# Fitting a minibinder to a Serratia nickase/helicase domain protein

How does a small helical protein grip a surface where acids, bases and greasy side chains lie side by side? Every polar group it buries loses water and needs a new partner, while a charge that suits one neighbor may repel the next. That is the problem posed by this site on a conjugal transfer nickase/helicase domain-containing protein from Serratia.

Target sequence: MQEIAVTTEQPINVPAAEDNSGETFWQWLCVGFREGQIPVNQEGARAHMVSGFVFLCVPEIFHLYIKECGKARSDRNGIQKAFEKMGKHRVRKGQRFFIGHLYQEPAGCGPYKRINGYLVKANSLYGGSNVPKDSPFLLIP

Starting 64-residue minibinder: SRMERLIRAMEEIFRRLGASEDDLDNAVYEVERKGLRRAIRAYRELLSPEVRRELRRLAREFEN

The predicted pose of the binder on its target:
């Protein structure tokens, strides 16, 4: 017999979906950025490169995840809380969010709107992959 | 519940003042974590002065 059926050993305490939801979201981010499935640095992007970080637009990036991965809208808060427990995002003076200025035109001139997001080190998401150049649309004041 | 009443009141304020649904989503998330007053402080630069004023009024109302 040439084929060997390998049964994956599963522990009795099979992971609860909610306990792993942050890790699942994180892996979706990593794959999505590395493979170019999540748009960056362009009009309408929900992520922008800035000075060695990725600015993850909130709540927009979670809404994208929910849409793409078939999650229920009611799961959003739990996913976000689980992500925050992983400690991937920058915290400064107890503040978990950063406010970015998202410009309509490149070069940081003209009208902008304030947007909310996490800062995550780009190398944490891209690993050994090349990190894209900084967004021409987003500044963190 | 008391939290549900608070969130509905926030939704009404945001709708009446034309504030974005994303800003509401962020505000509600933070309110559930840290309470309304701390959420107002955390998002001071994101929220318009009019929205902040109404949310502070709401905070006083829910504190009794």

The binder residues discussed lie between positions 22 and 46, on its second and third helices; those numbered 58 and above are the target's. Each trial is compared with the template, the best design so far. All structures and binding outcomes here come from computation, and none from measurement.

## Trial 1: p.Tyr43Phe

Is the p.Tyr43Phe variant going to bind the target worse? No, it is predicted to bind better, and it becomes the template. Binder Tyr43, on helix 3, rests against target Phe97. Phenylalanine keeps that contact and adds Asn116, perhaps because a ring without the hydroxyl settles more snugly.

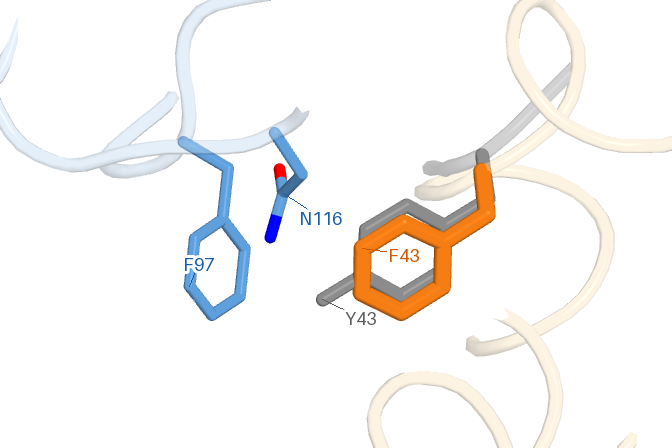
The p.Tyr43Phe site, with the old side chain gray, the new one orange, and target Phe97 and Asn116 blue. The close-ups each come from a single predicted structure, whose polar contacts are dashed; some don't hold up in repeat predictions, and the text doesn't count them.

## Trial 2: p.Asp22Val/p.Glu30Leu

If the binder carried p.Asp22Val/p.Glu30Leu, would its binding get stronger? No, it is predicted to weaken greatly, so the template stands. On binder helix 2, Asp22 touches target Pro59 and the like-charged Glu60, while Glu30 forms a salt bridge with Arg96. The variant has no reliable docking position. Losing the bridge may be responsible, but the pair cannot establish that.

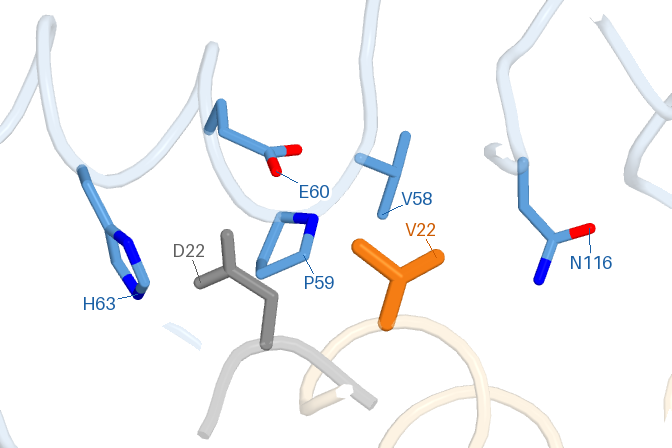
The p.Asp22Val substitution beside target Pro59, Glu60 and His63.

## Trial 3: p.Glu30Met

Should p.Glu30Met go into affinity maturation? No; it seems to undermine predicted binding severely. Methionine has roughly glutamate's reach but no charge to offer target Arg96, and the binder's placement becomes uncertain. With position 30 changed alone, the case for its salt bridge grows.

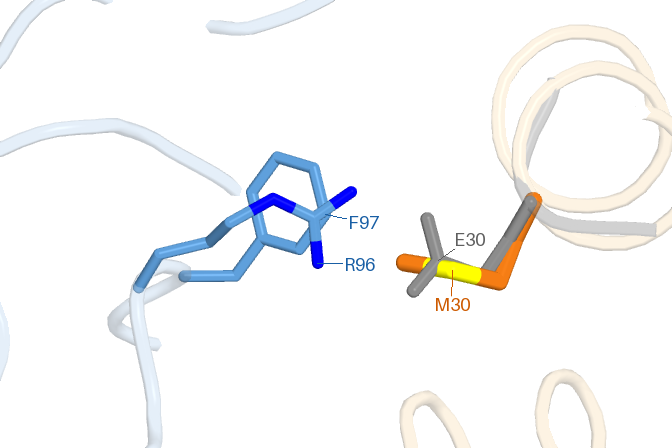
The p.Glu30Met variant overlaid on the template's pose, near target Arg96 and Phe97.

## Trial 4: p.Asp25Val

Is p.Asp25Val going to make binding worse? Yes, far worse in the prediction. Asp25, on binder helix 2, touches target Pro59, hydrogen-bonds to His63 and forms a salt bridge with Arg76. Valine can make neither polar interaction, which probably explains why no convincing complex emerges.

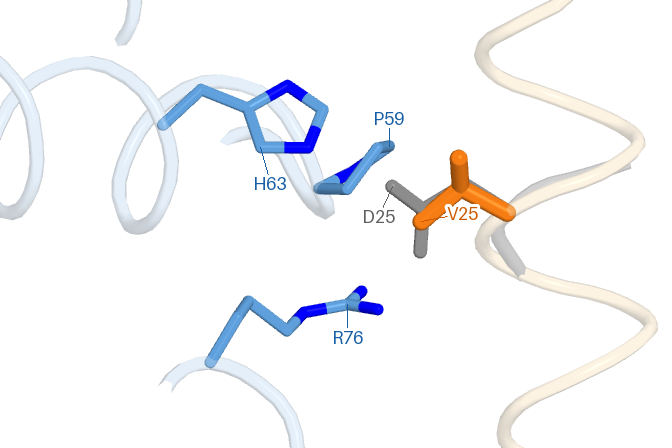
The p.Asp25Val variant overlaid on the template's pose, with target Pro59, His63 and Arg76.

## Trial 5: p.Asp22Lys/p.Asn26Leu

Would binding strengthen with p.Asp22Lys/p.Asn26Leu? No, it is expected to weaken sharply. Lysine could in principle attract target Glu60, but leucine cannot make the hydrogen bonds from binder Asn26 to target Asn116 and the Val58 backbone. The binder cannot be placed with confidence, and either substitution could contribute.

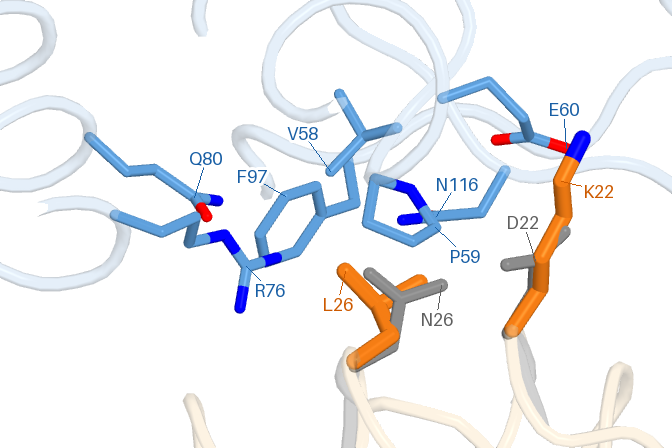
The p.Asp22Lys/p.Asn26Leu variant overlaid on the template's pose, with target Val58, Glu60 and Asn116.

## Trial 6: p.Arg33Thr/p.Ala42Val

Should p.Arg33Thr/p.Ala42Val go forward? Yes; it seems to boost predicted binding, and both substitutions join the template. Binder Arg33 bridges to target Glu84 but sits near the positive Arg96. Threonine gives up both attraction and repulsion while still touching Lys81. On helix 3, Val42 grazes target Phe97, where alanine has no lasting contact.

Charge relief or added packing could explain the gain, although binder Arg38 now approaches Arg96. Neither substitution can take the credit alone.

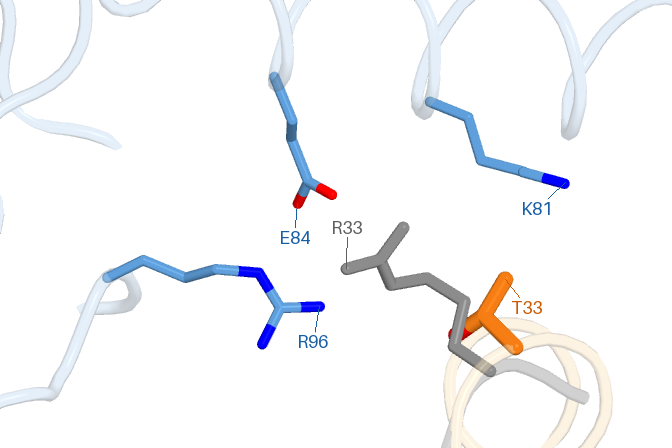
The p.Arg33Thr substitution among target Lys81, Glu84 and Arg96.

## Trial 7: p.Asp22Asn

Is the p.Asp22Asn variant going to bind worse? No, the prediction is better, and Asn22 enters the template. The amide keeps aspartate's contact with target Pro59 and hydrogen-bonds to Glu60, plausibly turning a repulsion into an attraction with little change of shape. Binder Val42 also settles against Phe97, although packing contacts with target Glu84, Ile115 and Asn116 are lost elsewhere.

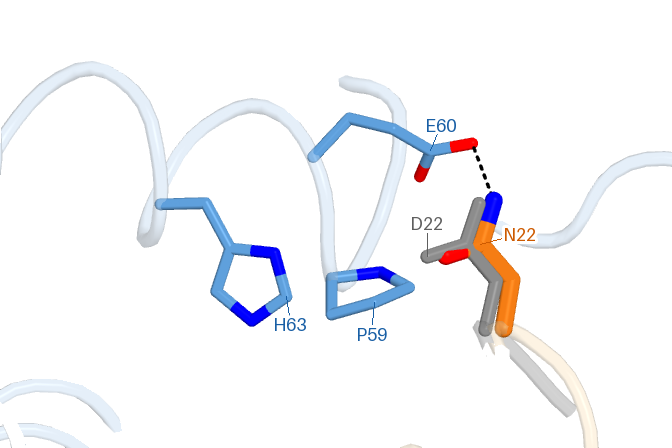
The p.Asp22Asn substitution with target Pro59, Glu60 and His63.

## Trial 8: p.Asn26Ser

If the binder carried p.Asn26Ser, would it hold more tightly? No, its computed binding would fall steeply. Binder Asn26 lies against target Val58 and Asn116 and hydrogen-bonds to the Val58 backbone. With serine, no dependable arrangement appears. It is still polar, but may be too short to span the gap.

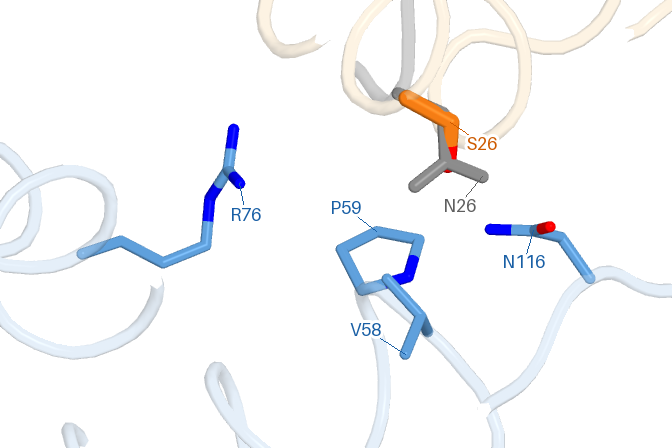
The p.Asn26Ser substitution near target Val58, Pro59 and Asn116.

## Trial 9: p.Leu46Val

Does p.Leu46Val belong in affinity maturation? No; it appears to reduce modelled binding. Leu46, on binder helix 3, nestles among target Ile99, Arg114 and Asn116. Valine, one carbon shorter, reaches only Arg114, suggesting that hydrophobicity here needs sufficient length. Binder Tyr29 also loses a hydrogen bond to the backbone of target Lys81.

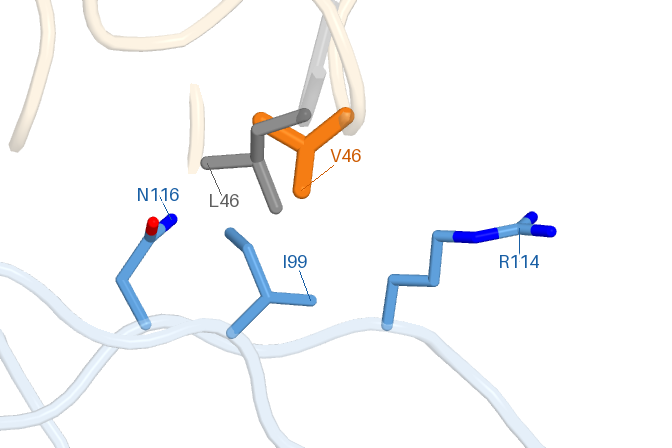
The p.Leu46Val substitution facing target Ile99, Arg114 and Asn116.

## Trial 10: p.Asn26Gln

Will the p.Asn26Gln variant bind worse? Yes, it is predicted to be far worse. Glutamine touches target Val58 and Pro59 and hydrogen-bonds to Gln80, but loses asparagine's Val58 backbone bond and Asn116 contact. One extra methylene apparently misplaces the amide, and a new partner does not compensate.

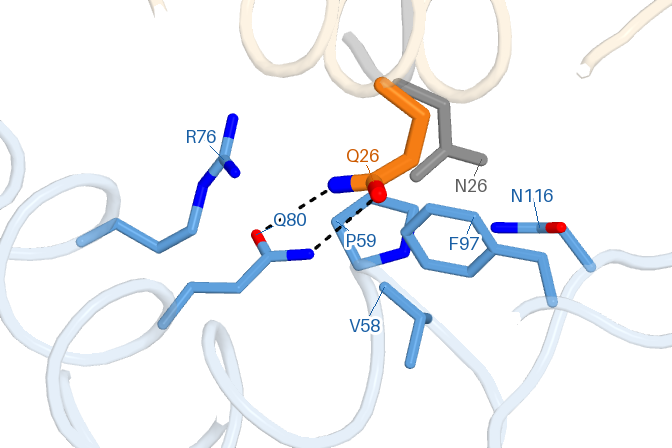
The p.Asn26Gln substitution with target Val58, Pro59, Gln80 and Asn116.

## Trial 11: p.Phe43Val/p.Arg44Ser

Would p.Phe43Val/p.Arg44Ser strengthen binding? No, predicted binding drops heavily. Binder positions 42 and 43 both lose target Phe97, and Leu46 loses Arg114. Position 44 has no persistent target contact before or after, so the missing ring is the likelier cause, though the serine may affect helix 3 itself.

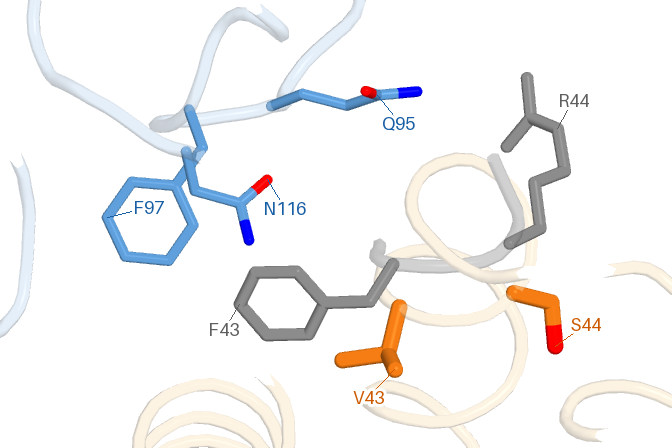
The p.Phe43Val/p.Arg44Ser substitutions near target Gln95, Phe97 and Asn116.

## Trial 12: p.Leu46Asn

Should p.Leu46Asn be carried forward? No; it seems to weaken computed binding. Asparagine trades leucine's packing for hydrogen bonds to target Asn116 and the Arg114 backbone. Such bonds must first repay the cost of shedding water, and here they seem worth less than the nonpolar contact they replace.

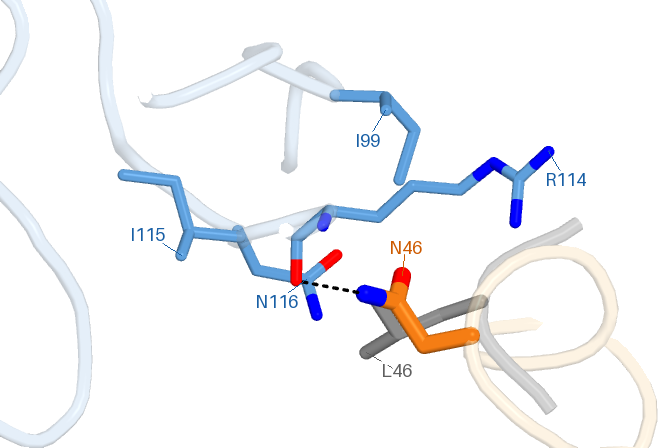
The p.Leu46Asn substitution beside target Ile99, Arg114 and Asn116.

## Trial 13: p.Tyr29Val

Is p.Tyr29Val going to make binding worse? Yes, far worse by prediction. Tyr29, on binder helix 2, lies along target Asn77, Gln80 and Lys81, hydrogen-bonding to Glu84 and the Lys81 backbone. Valine has neither the broad ring nor the hydroxyl, which may be why the variant finds no credible fit.

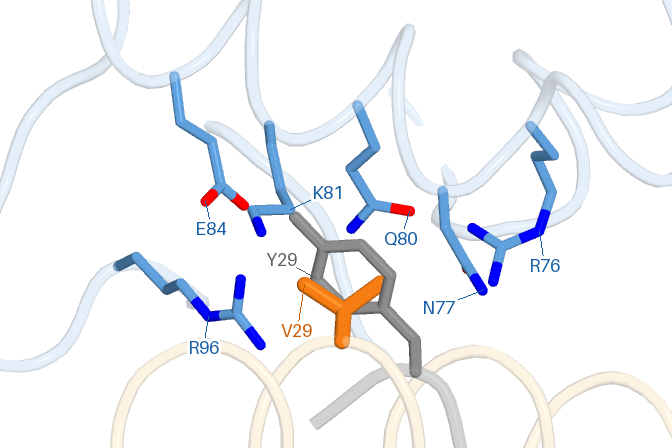
The p.Tyr29Val substitution with target Asn77, Gln80, Lys81 and Glu84.

## Trial 14: p.Glu32Gln

If the binder carried p.Glu32Gln, would binding get stronger? No, it is expected to stay about the same, and the template keeps Glu32. Both side chains hydrogen-bond from helix 2 to target Asn77. That partner is neutral, so the charge appears dispensable.

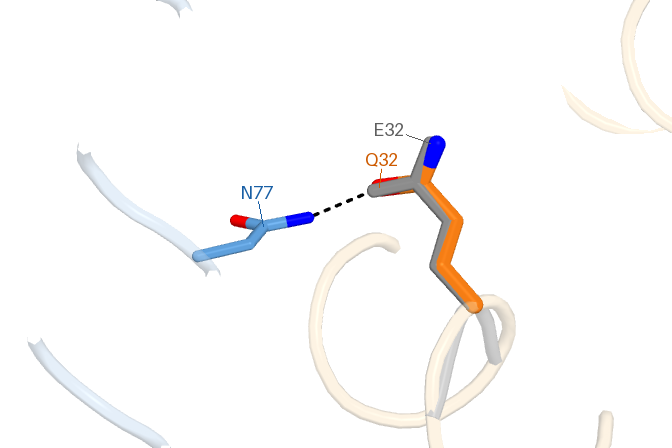
The p.Glu32Gln substitution next to target Asn77.

## Trial 15: p.Glu30Phe

Should p.Glu30Phe enter affinity maturation? No; it seems to damage predicted binding badly. A ring might suit nearby target Phe97, but the salt bridge to Arg96 is gone and the docking is unreliable. As with methionine, nonpolar bulk appears unable to replace the charge.

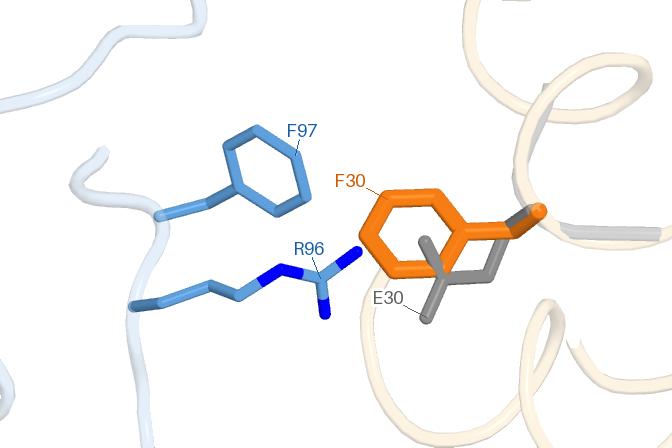
The p.Glu30Phe variant overlaid on the template's pose, beside target Arg96 and Phe97.

## Trial 16: p.Phe43Trp

Will the p.Phe43Trp variant bind worse? Yes, its modelled binding is much poorer. Unlike phenylalanine on target Phe97, tryptophan keeps no stable contact. Binder Val42 also leaves Phe97, and Leu46 leaves Asn116. The double ring probably fits badly and disturbs the seating of helix 3.

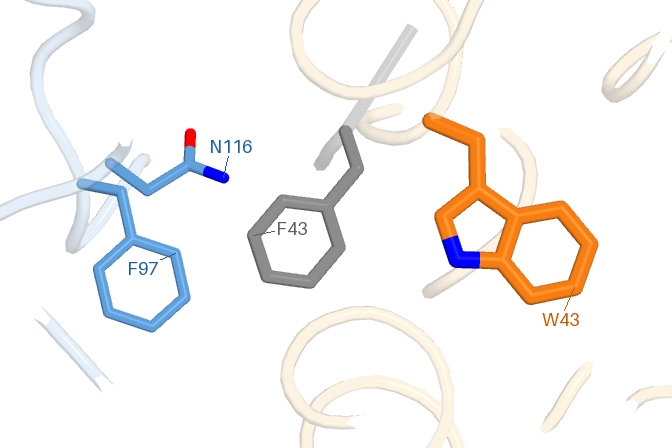
The p.Phe43Trp substitution with target Phe97 and Asn116.

## Trial 17: p.Asn22Phe/p.Glu32Ser

Would the binder hold more strongly with p.Asn22Phe/p.Glu32Ser? No, predicted binding stays about level, and the template is unchanged. Binder Phe22 forfeits the hydrogen bond to target Glu60 but spreads over Pro59, Glu60 and His63. Ser32 only brushes Asn77, losing glutamate's hydrogen bond. Added packing may offset these losses, or each substitution may be nearly neutral.

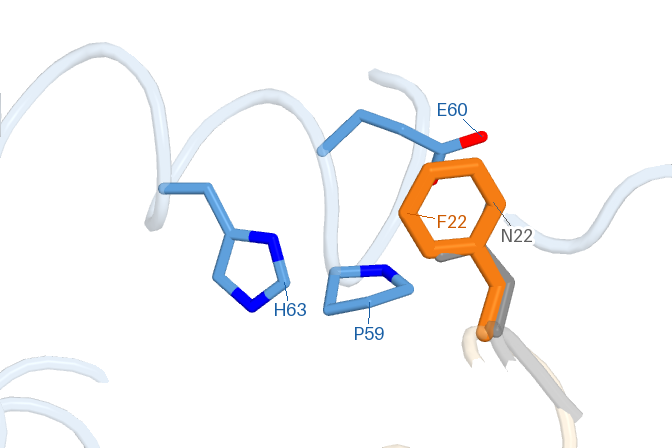
The p.Asn22Phe substitution near target Pro59, Glu60 and His63.

## Trial 18: p.Tyr29Glu/p.Glu45Ile

Should p.Tyr29Glu/p.Glu45Ile go forward? No; it seems to undermine computed binding severely, and no trustworthy complex results. Binder Glu45 only skims target Ile99 and Arg114, whereas glutamate at 29 removes a well-connected ring and could put an acid near Glu84. Position 29 is the stronger suspect, given the valine trial, but the two effects are not separated.

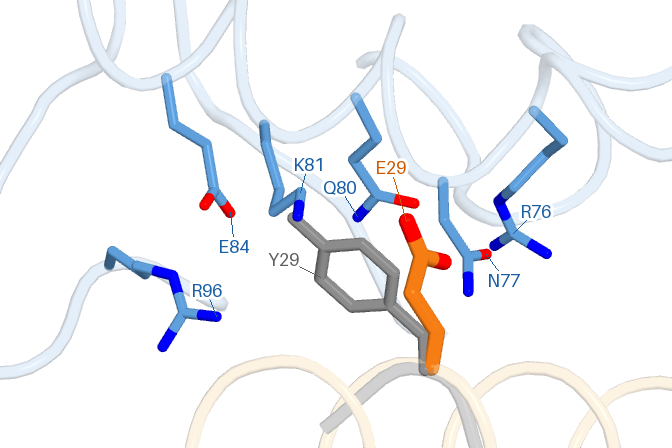
The p.Tyr29Glu substitution overlaid on the template's pose, with target Gln80, Lys81 and Glu84.

## What the target asks of a binder

The best design carries p.Asp22Asn/p.Arg33Thr/p.Ala42Val/p.Tyr43Phe. It is predicted to bind far better than the starting design, with a confidently modelled interface.

Its sequence: SRMERLIRAMEEIFRRLGASENDLDNAVYEVETKGLRRAIRVFRELLSPEVRRELRRLAREFEN

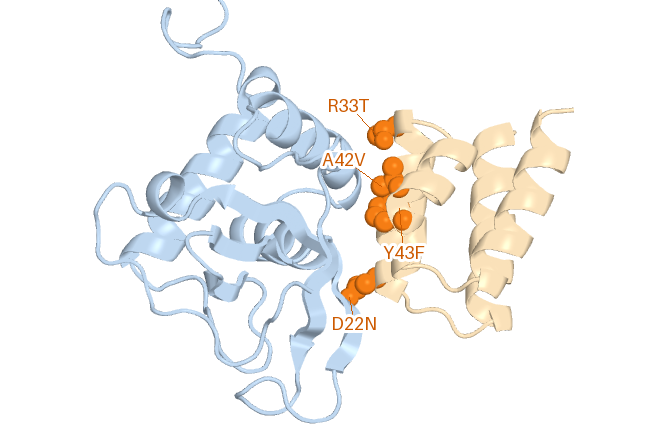
The final complex, with the target pale blue, the binder pale orange, and side chains that differ from the start as orange spheres.

On binder helix 2, the predictions favor precisely matched polar groups: aspartate at 25 for target His63 and Arg76, asparagine at 26 for the Val58 backbone, tyrosine at 29 for the stretch from Asn77 to Glu84, and glutamate at 30 for Arg96. Position 22 does better with an amide than an acid beside Glu60, and both it and position 32 appear to allow some variety.

On helix 3, they favor nonpolar side chains of fitting size: phenylalanine at 43 against target Phe97, and leucine at 46 against Ile99, Arg114 and Asn116. Binder Val42 and Thr33 are supported only as a pair.

The predictions argue against making the polar anchors hydrophobic, shortening or lengthening Asn26, removing the Tyr29 ring, shrinking or enlarging Phe43, and making Leu46 smaller or polar.